A single cysteine lies in a strand of our target, a bacterial DUF2283 domain-containing protein. Our starting design, an 89-residue minibinder, lays a strand of its own alongside it, while two helices cover neighbouring parts of the surface. Every structure and every effect on binding here is a computed prediction and may be mistaken.

The target: MIELEQQELRLSTGNIARYEYDRNGDMLEIFFRDAETTCAVELTESIVLRFDWETNEPLSLSFLSFSNLQKPAEYGEPFFELFAGEWPEEVQEKIWAMLRKQPLNEFLKLNSYVPAHTYRAIPMTSIKHTPELLRAA

The starting binder: MERLIFIGVTPKEAIRRLKEILEKNPEYYERVLRFAAMFLNPPERRAAYLLYRQVKDSRDPEEGQRAVLDFIDELLEEEERSEVNIFRR

Folding the sequences together gives this model.
Amino acid sequence: MIELEQQELRLSTGNIARYEYDRNGDMLEIFFRDAETTCAVELTESIVLRFDWETNEPLSLSFLSFSNLQKPAEYGEPFFELFAGEWPEEVQEKIWAMLRKQPLNEFLKLNSYVPAHTYRAIPMTSIKHTPELLRAA
Amino acid sequence: MERLIFIGVTPKEAIRRLKEILEKNPEYYERVLRFAAMFLNPPERRAAYLLYRQVKDSRDPEEGQRAVLDFIDELLEEEERSEVNIFRR
């Protein structure tokens, strides 16, 4: 039997987002607003951002195989490489701007990693652990 | 395969483009199905994810392609026939 878990999430701004978790499918979506048209981009293999091209506003954030994304690293929180280089040039600035502010920064952290003997920072993201997201796991 | 991105499309237009991509590229059936689900309302999105779990381990790309194309065709036919909005807003 398919079960869909739904609830409203109150953001730090007081705005309301909608949480939908399909436990059988292990797919989580955080829904911010409707739009007639959308842009969709894979931030990582398992995290999809939908946004409105004209307003630069996030529409939803989707996590595939959500329980696997919450597994702790050996020590500390897990983080995942952003595929920024694969985003079209005209999209990159929009995505970076959205990731740095609400509502996305309520759910995702931006990090960077500099491999040994290199000078290139690799952009990374991690999932913020909130009571609502922890309950979905 | 490169990351899929769609700019300023309706969900229905996105589904049609994904169908065309899959028709030409059997090996993309998992990716197309996963991405298509993001344009569907919850009942249909859940159906897509369940199908994804069924086909993700397929060793025959053309078998996966057929299953996903059949699913997409059913979605498009249902929308046309019933006028119920199956695509997300």
């Amino acid at each position: 039997m398919i079960e869909l878990e739904q609830q409203e999430l109150r953001l730090s701004t007081g705005n309301i987002a909608r949480y939908e978790y399909d436990r059988n499918g292990d797919m989580l979506e955080i829904f911010f607003r409707d739009a007639e048209t959308t842009c969709a981009v894979e931030l990582t293999e398992s995290i999809v951002l939908r946004f409105d091209w004209e307003t630069n506003e996030p529409l939803s954030l989707s996590f595939l195989s959500f329980s696997n994304l919450q597994k702790p690293a050996e020590y500390g929180e897990p983080f995942f490489e952003l595929f920024a280089g694969e985003w079209p040039e005209e999209v990159q600035e929009k995505i970076w701007a959205m990731l740095r502010k609400q509502p996305l920064n309520e759910f995702l952290k931006l990090n960077s990693y500099v491999p040994a003997h290199t000078y290139r920072a690799i952009p990374m993201t991690s999932i913020k652990h909130t009571p609502e997201l922890l309950r979905a796991a | 395969m490169e990351r899929l991105i769609f700019i300023g499309v309706t969900p229905k237009e996105a589904i049609r483009r994904l169908k065309e991509i899959l028709e030409k590229n059997p090996e993309y059936y998992e990716r197309v199905l996963r991405f298509a689900a993001m344009f569907l309302n919850p009942p249909e999105r859940r159906a897509a994810y369940l199908l994804y779990r069924q086909v993700k381990d397929s060793r025959d790309p053309e078998e996966g392609q057929r299953a996903v194309l059949d699913f997409i065709d059913e979605l498009l036919e249902e929308e046309e026939r019933s006028e119920v909005n199956i695509f997300r807003r």

Names such as C39, that cysteine, always refer to the target; binder residues go by position. Each mutant is built on the best design so far, the template, and compared with it.

Q: Take G to N at position 8 and F to L at position 35. The glycine makes a backbone hydrogen bond with the target's T38, and the phenylalanine rests on V48. Would this mutant bind more strongly?

A: Yes, it is predicted to, and it becomes the template. The asparagine keeps the backbone bond and adds contact with W53, while the leucine only grazes E42 and V48. The added packing may explain the gain, but the swaps are not tested apart.

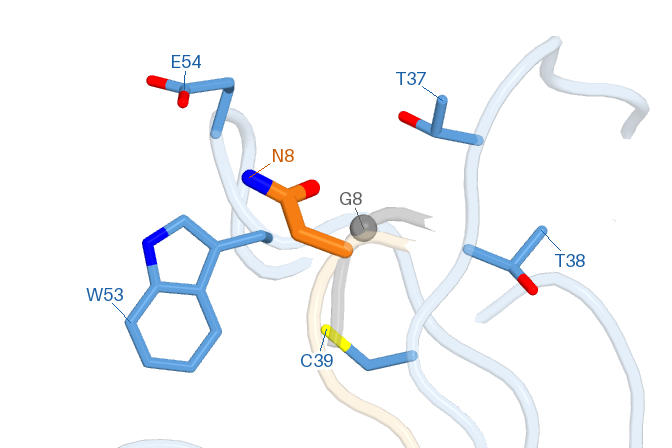
G to N at position 8 near the target's T38 and W53, with the old side chain gray, the new one orange and target residues blue. In every panel, a dashed line is a polar contact in that particular model; the text follows the consensus of the predictions, so the two can differ.

Q: Position 9 bonds to T38 through its backbone, and position 88 leans on F31 and R50, close to like charges. Do V to D at position 9 and R to M at position 88 leave binding intact?

A: No, predicted binding suffers, and the template stays. No reliable binding arrangement emerges, so contacts cannot tell us which swap is responsible.

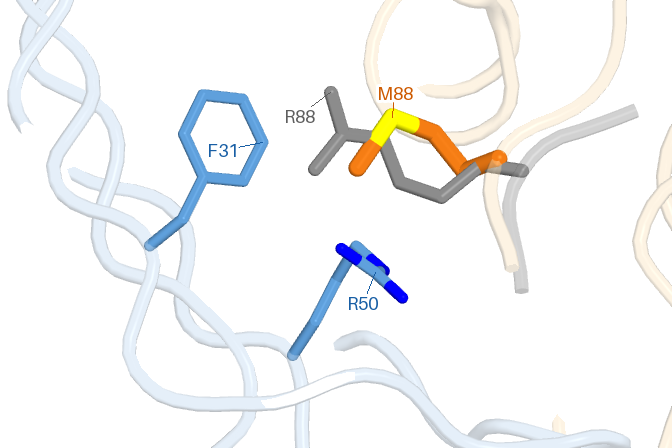
R to M at position 88, with the target's F31 and R50.

Q: Now try R to E at position 3 and R to Q at position 34. The first arginine touches F83 and E86, and the second touches L64. Is affinity gained or lost?

A: It is lost in the prediction, and we drop both swaps. The binder's placement becomes uncertain. An acid beside the target's E86 could be repelled, though position 34 may matter too.

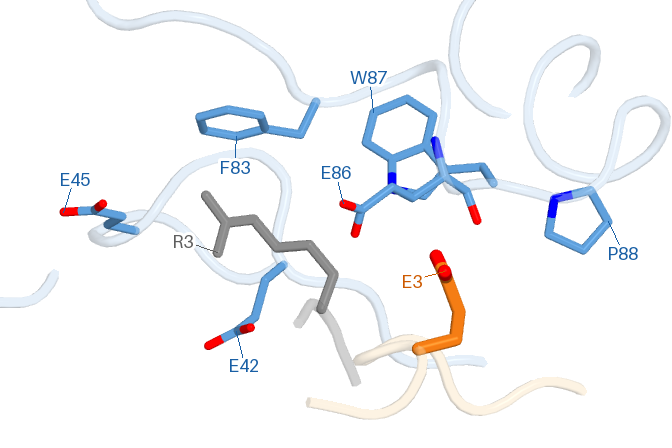
R to E at position 3, overlaid on the earlier design's pose, near the target's F83 and E86.

Q: Position 7, in the binder's strand, nestles against C39, W53 and V91. Would I to L there strengthen binding?

A: No, computed binding stays about the same, so we keep isoleucine. Leucine reaches the same three residues, suggesting that this nonpolar patch accepts either shape.

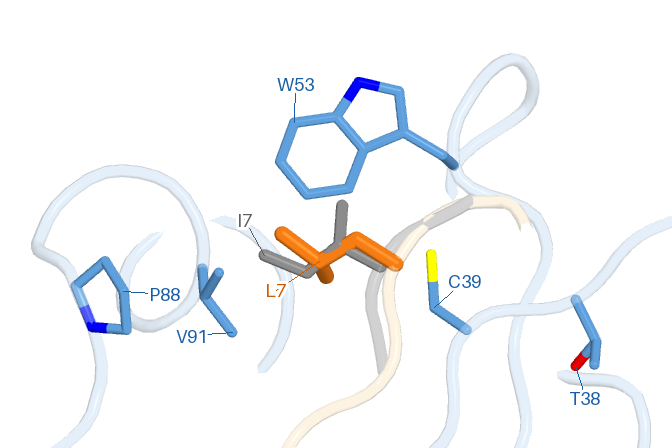
I to L at position 7, with the target's C39, W53 and V91.

Q: Position 6 both pairs with and lies against A40, and position 38 touches S62. Does binding survive F to I at position 6 with M to Q at position 38?

A: Yes, it is predicted to be essentially untouched, and the template stands. Isoleucine retains the backbone bond without the packing. Glutamine meets V48 and R50 and hydrogen-bonds to S62, so gains and losses may cancel.

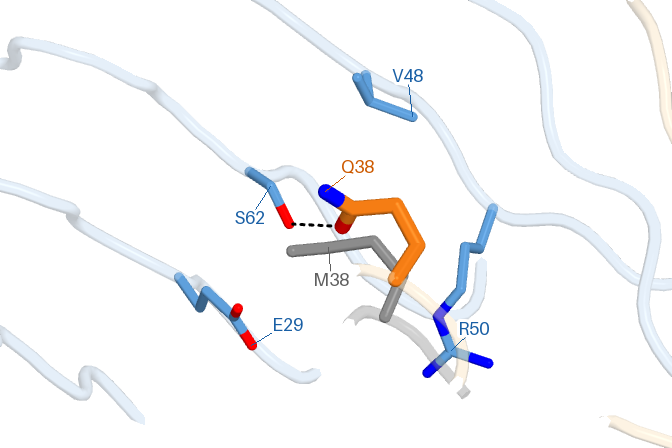
M to Q at position 38, with the target's V48, R50 and S62.

Q: Position 50, on the binder's third helix, contacts the target's I2. Does L to I there gain or lose affinity?

A: Neither; modelled affinity is about level, and leucine stays. Isoleucine also touches I2, and one oily side chain apparently serves as well as the other.

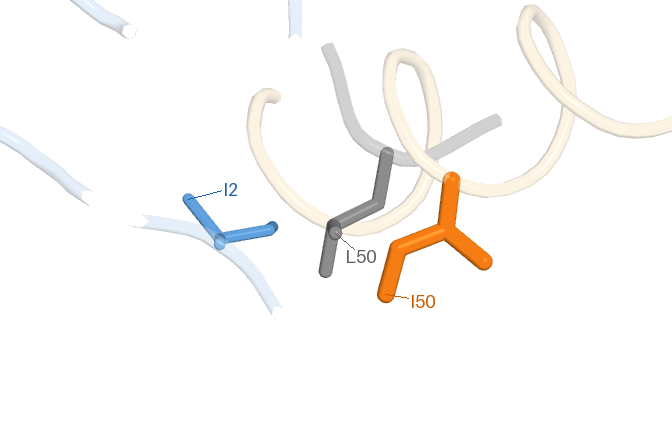
L to I at position 50, beside the target's I2.

Q: Consider N to Q at position 8, R to H at position 31 and R to E at position 45. The asparagine contacts T38 and W53, while the arginines form salt bridges, position 31 with E42 and position 45 with E20 and E29. Would binding strengthen?

A: No, it is predicted to weaken sharply, and all three are discarded. The complex cannot be modelled with confidence. Removing two positive charges that face acids, and making one negative, is a plausible cause.

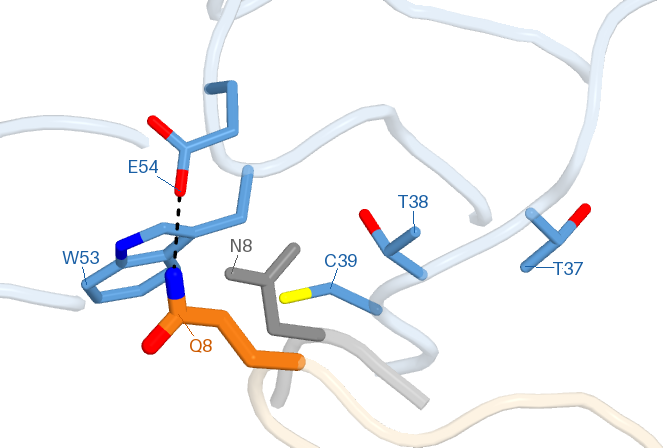
N to Q at position 8, near the target's T38 and W53.

Q: The proline at position 42 only brushes E20. Does P to E there leave binding intact?

A: Yes, the prediction hardly moves, so we keep the template. Glutamate just skims I2 and L4, probably too lightly to matter.

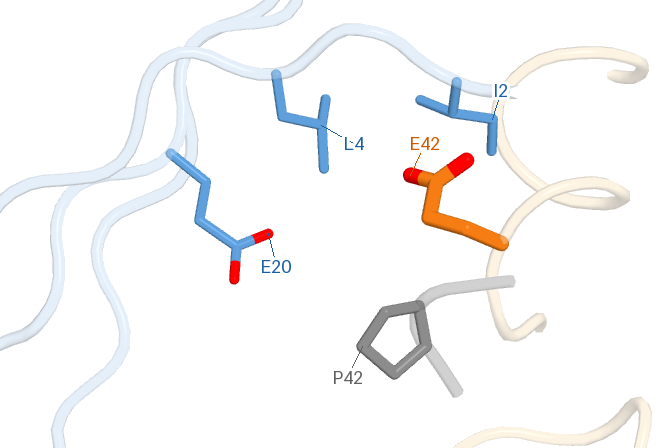
P to E at position 42, with the target's I2, L4 and E20.

Q: Near the binder's ends, position 2 grazes E86, while position 89 touches D34 and bonds to the backbone of A35. With E to K at position 2 and R to F at position 89, does affinity rise or fall?

A: Neither, by the computation, and neither swap is kept. Lysine remains at the fringe of E86, and phenylalanine settles on E36. These ends appear to contribute little.

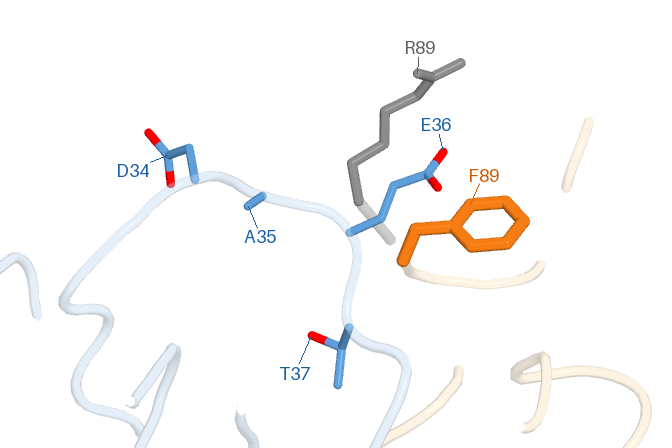
R to F at position 89, with the target's D34, A35 and E36.

Q: Position 88 sits against F31 and R50, near the positive charges of R18 and R50. Would R to K there tighten binding?

A: No, expected binding is much the same, and arginine stays. Lysine preserves the packing and forms a salt bridge with E29, but its charge is still near R50, which may limit any benefit.

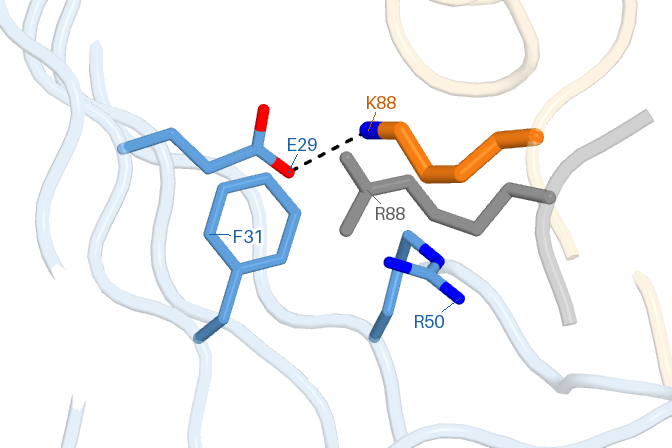
R to K at position 88, with the target's E29, F31 and R50.

Q: The arginine at position 3 lies on F83 and E86, and its backbone hydrogen-bonds to E86. Does R to P there leave binding intact?

A: Yes, and it improves predicted binding, giving us a new template. Proline gives up that bond but touches F83, E86 and W87, and neighbouring position 4 gains a backbone bond with E42. The rigid ring likely suits these aromatic residues and steadies the start of the strand.

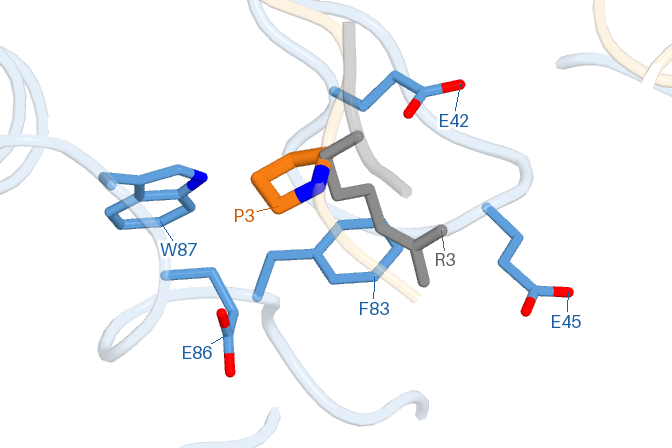
R to P at position 3, with the target's F83, E86 and W87.

Q: Combine I to L at position 7, A to S at position 37 and R to E at position 45. Position 7 touches C39 and W53, position 37 has no steady partner, and position 45 touches M27 and forms a salt bridge with D22. Is affinity gained or lost?

A: It is predicted to be lost, so the template holds. Leucine keeps its partners and adds V91, serine grazes M27, and glutamate lands near the acidic E20 and E29. Since leucine alone was neutral earlier, repulsion at position 45 is the leading suspect.

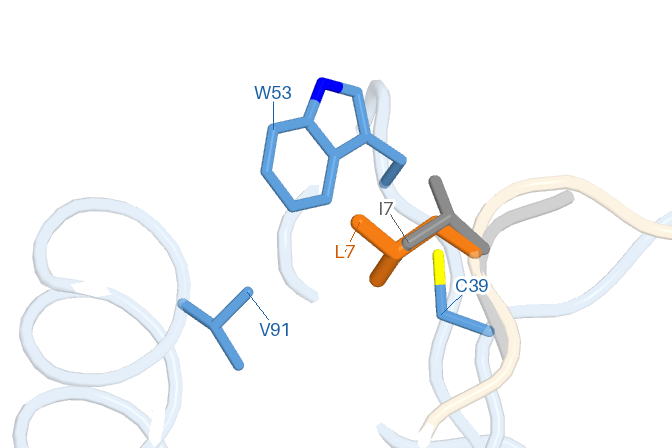
I to L at position 7, with the target's C39, W53 and V91.

Q: Position 4 is held to E42 by backbone hydrogen bonds and packing. If it carried L to P, would binding get stronger?

A: No, computed binding weakens greatly, and we keep leucine. The bonds to E42 vanish, leaving a faint touch on A40. Proline has no backbone NH to donate, so a ring that suits the loop one position earlier probably breaks the strand pairing here.

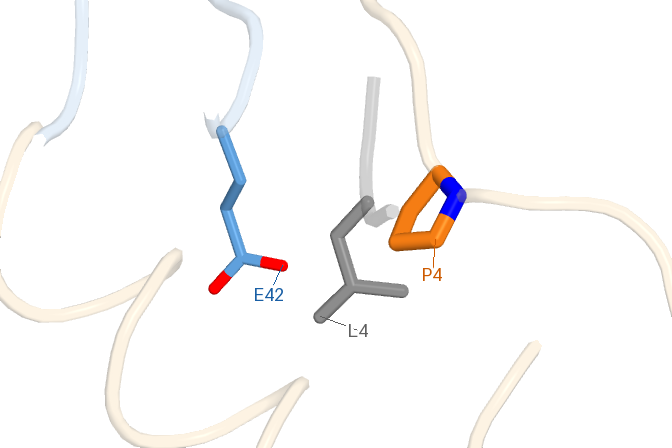
L to P at position 4, beside the target's E42.

Q: Position 4 pairs with E42, position 10 skims E36 and T37, and position 38 lies on V48, R50 and S62. Does binding withstand L to M at position 4, T to I at position 10 and M to R at position 38?

A: No, the prediction is far poorer, and none is adopted. No trustworthy placement is found. A bulky positive side chain near the target's R50 could be the trouble, but the three swaps cannot be separated.

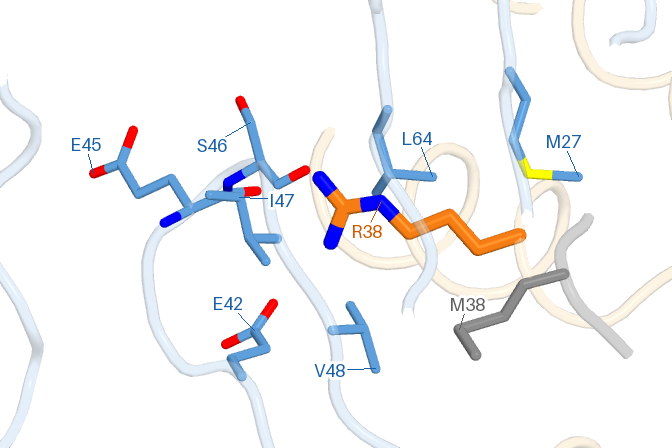
M to R at position 38, overlaid on the earlier design's pose, with target residues including M27, V48 and L64.

Q: In the current template, the proline at position 42 rests on the target's L4. Does P to F there gain or lose affinity?

A: It loses predicted affinity, and proline stays. Phenylalanine touches L4 too, so the contacts do not explain the drop.

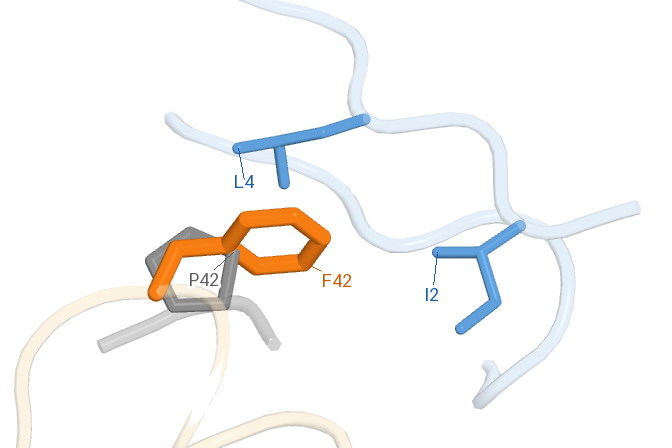
P to F at position 42, with the target's I2 and L4.

Q: Position 1 just reaches F83, while position 6 bonds to and lies against A40. Would M to F at position 1 with F to Y at position 6 strengthen binding?

A: No, it is expected to weaken, and we set both aside. The new phenylalanine finds no lasting partner, and tyrosine keeps only the backbone bond. Position 3 also loses W87, hinting that this end of the binder is less well seated.

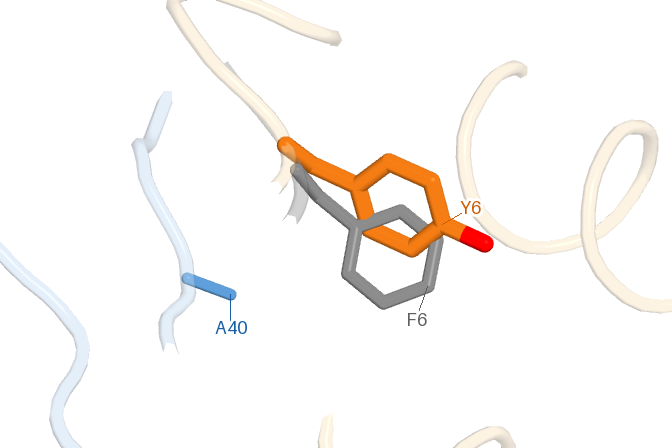
F to Y at position 6, beside the target's A40.

Q: The methionine at position 38 covers V48, R50 and S62. Does M to G there leave binding intact?

A: Yes, and predicted binding improves, so this is our new template. Glycine makes only glancing contact with E29, T37 and R50, but the binder shifts: position 34 gains M27, position 7 gains V91 and position 11 gains E36. Removing the side chain may let the second helix settle into a better fit.

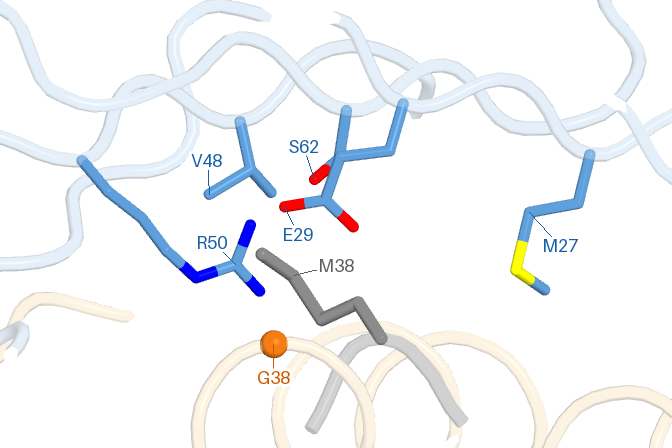
M to G at position 38, with the target's E29, V48, R50 and S62.

Q: Take R to L at position 34, A to V at position 37 and Y to R at position 52. The arginine lies across M27, S46, V48 and L64, with a salt bridge to E42; the alanine has no steady contact; the tyrosine touches M27 and L64. Does affinity rise or fall?

A: It rises in the prediction, and all three enter the template. Leucine gives up the salt bridge but extends its packing to S62 and F63, and valine grazes E29, R50 and S62. The new arginine keeps M27 and L64 and hydrogen-bonds to S65 and the backbone of G25. Nonpolar packing with polar bonds beside it plausibly suits this patch, though no single swap can claim the credit.

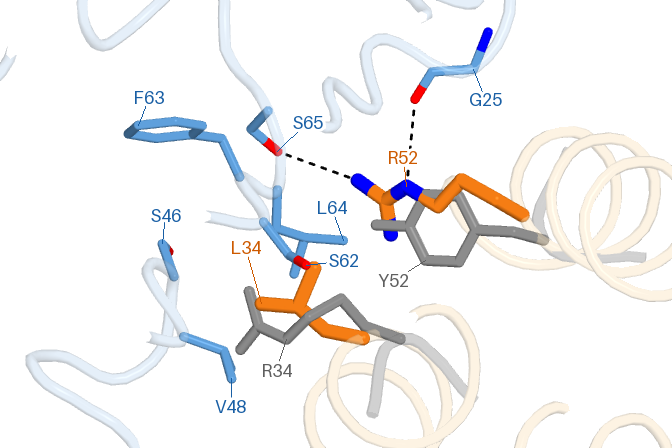
R to L at position 34 and Y to R at position 52, with target residues including G25, V48, F63, L64 and S65.

Q: Position 11 rests on E36, while position 31 touches E45 and forms a salt bridge with E42. Would P to L at position 11 with R to Y at position 31 make binding stronger?

A: No, modelled binding falls steeply, and the template is unchanged. Leucine contacts T38 instead, and tyrosine touches E42 and L64, replacing the salt bridge with a hydrogen bond. Position 4 also loses its packing on E42. The missing charge may be costly, but so may the missing proline.

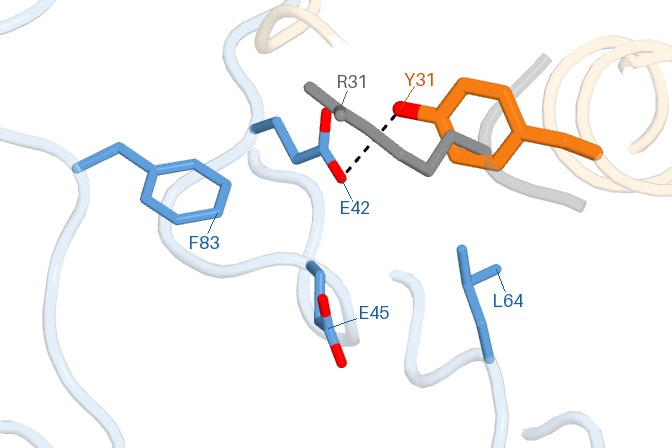
R to Y at position 31, with the target's E42, E45 and L64.

The best design overall is that last template, predicted to bind far better than the start, with a confidently modelled interface. It carries P at position 3, N at 8, L at 34 and 35, V at 37, G at 38 and R at 52.

Its sequence: MEPLIFINVTPKEAIRRLKEILEKNPEYYERVLLLAVGFLNPPERRAAYLLRRQVKDSRDPEEGQRAVLDFIDELLEEEERSEVNIFRR

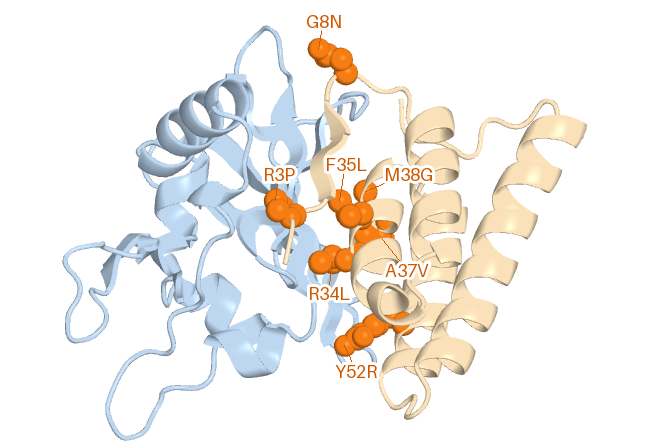
The whole final complex, target pale blue and binder pale orange, with side chains that differ from the start as orange spheres.

So what does this target want? The predictions favor a binder whose positions 4 to 9 pair through the backbone with the target's T38, A40 and E42. They favor proline just before that strand, against F83 and W87, and nonpolar side chains at positions 5 and 7, against V41, C39 and W53. On the helices they favor glycine at position 38 and, as parts of a combined change, leucine at 34 over M27, V48 and L64, and arginine at 52 reaching G25 and S65.

They also favor keeping arginine at positions 31 and 45, facing the acids E42 and E20, although those were only changed alongside other swaps. The choices to avoid, on these predictions, are proline at position 4, phenylalanine at 42 and, less certainly, arginine at 38 or acids facing the target's acidic residues.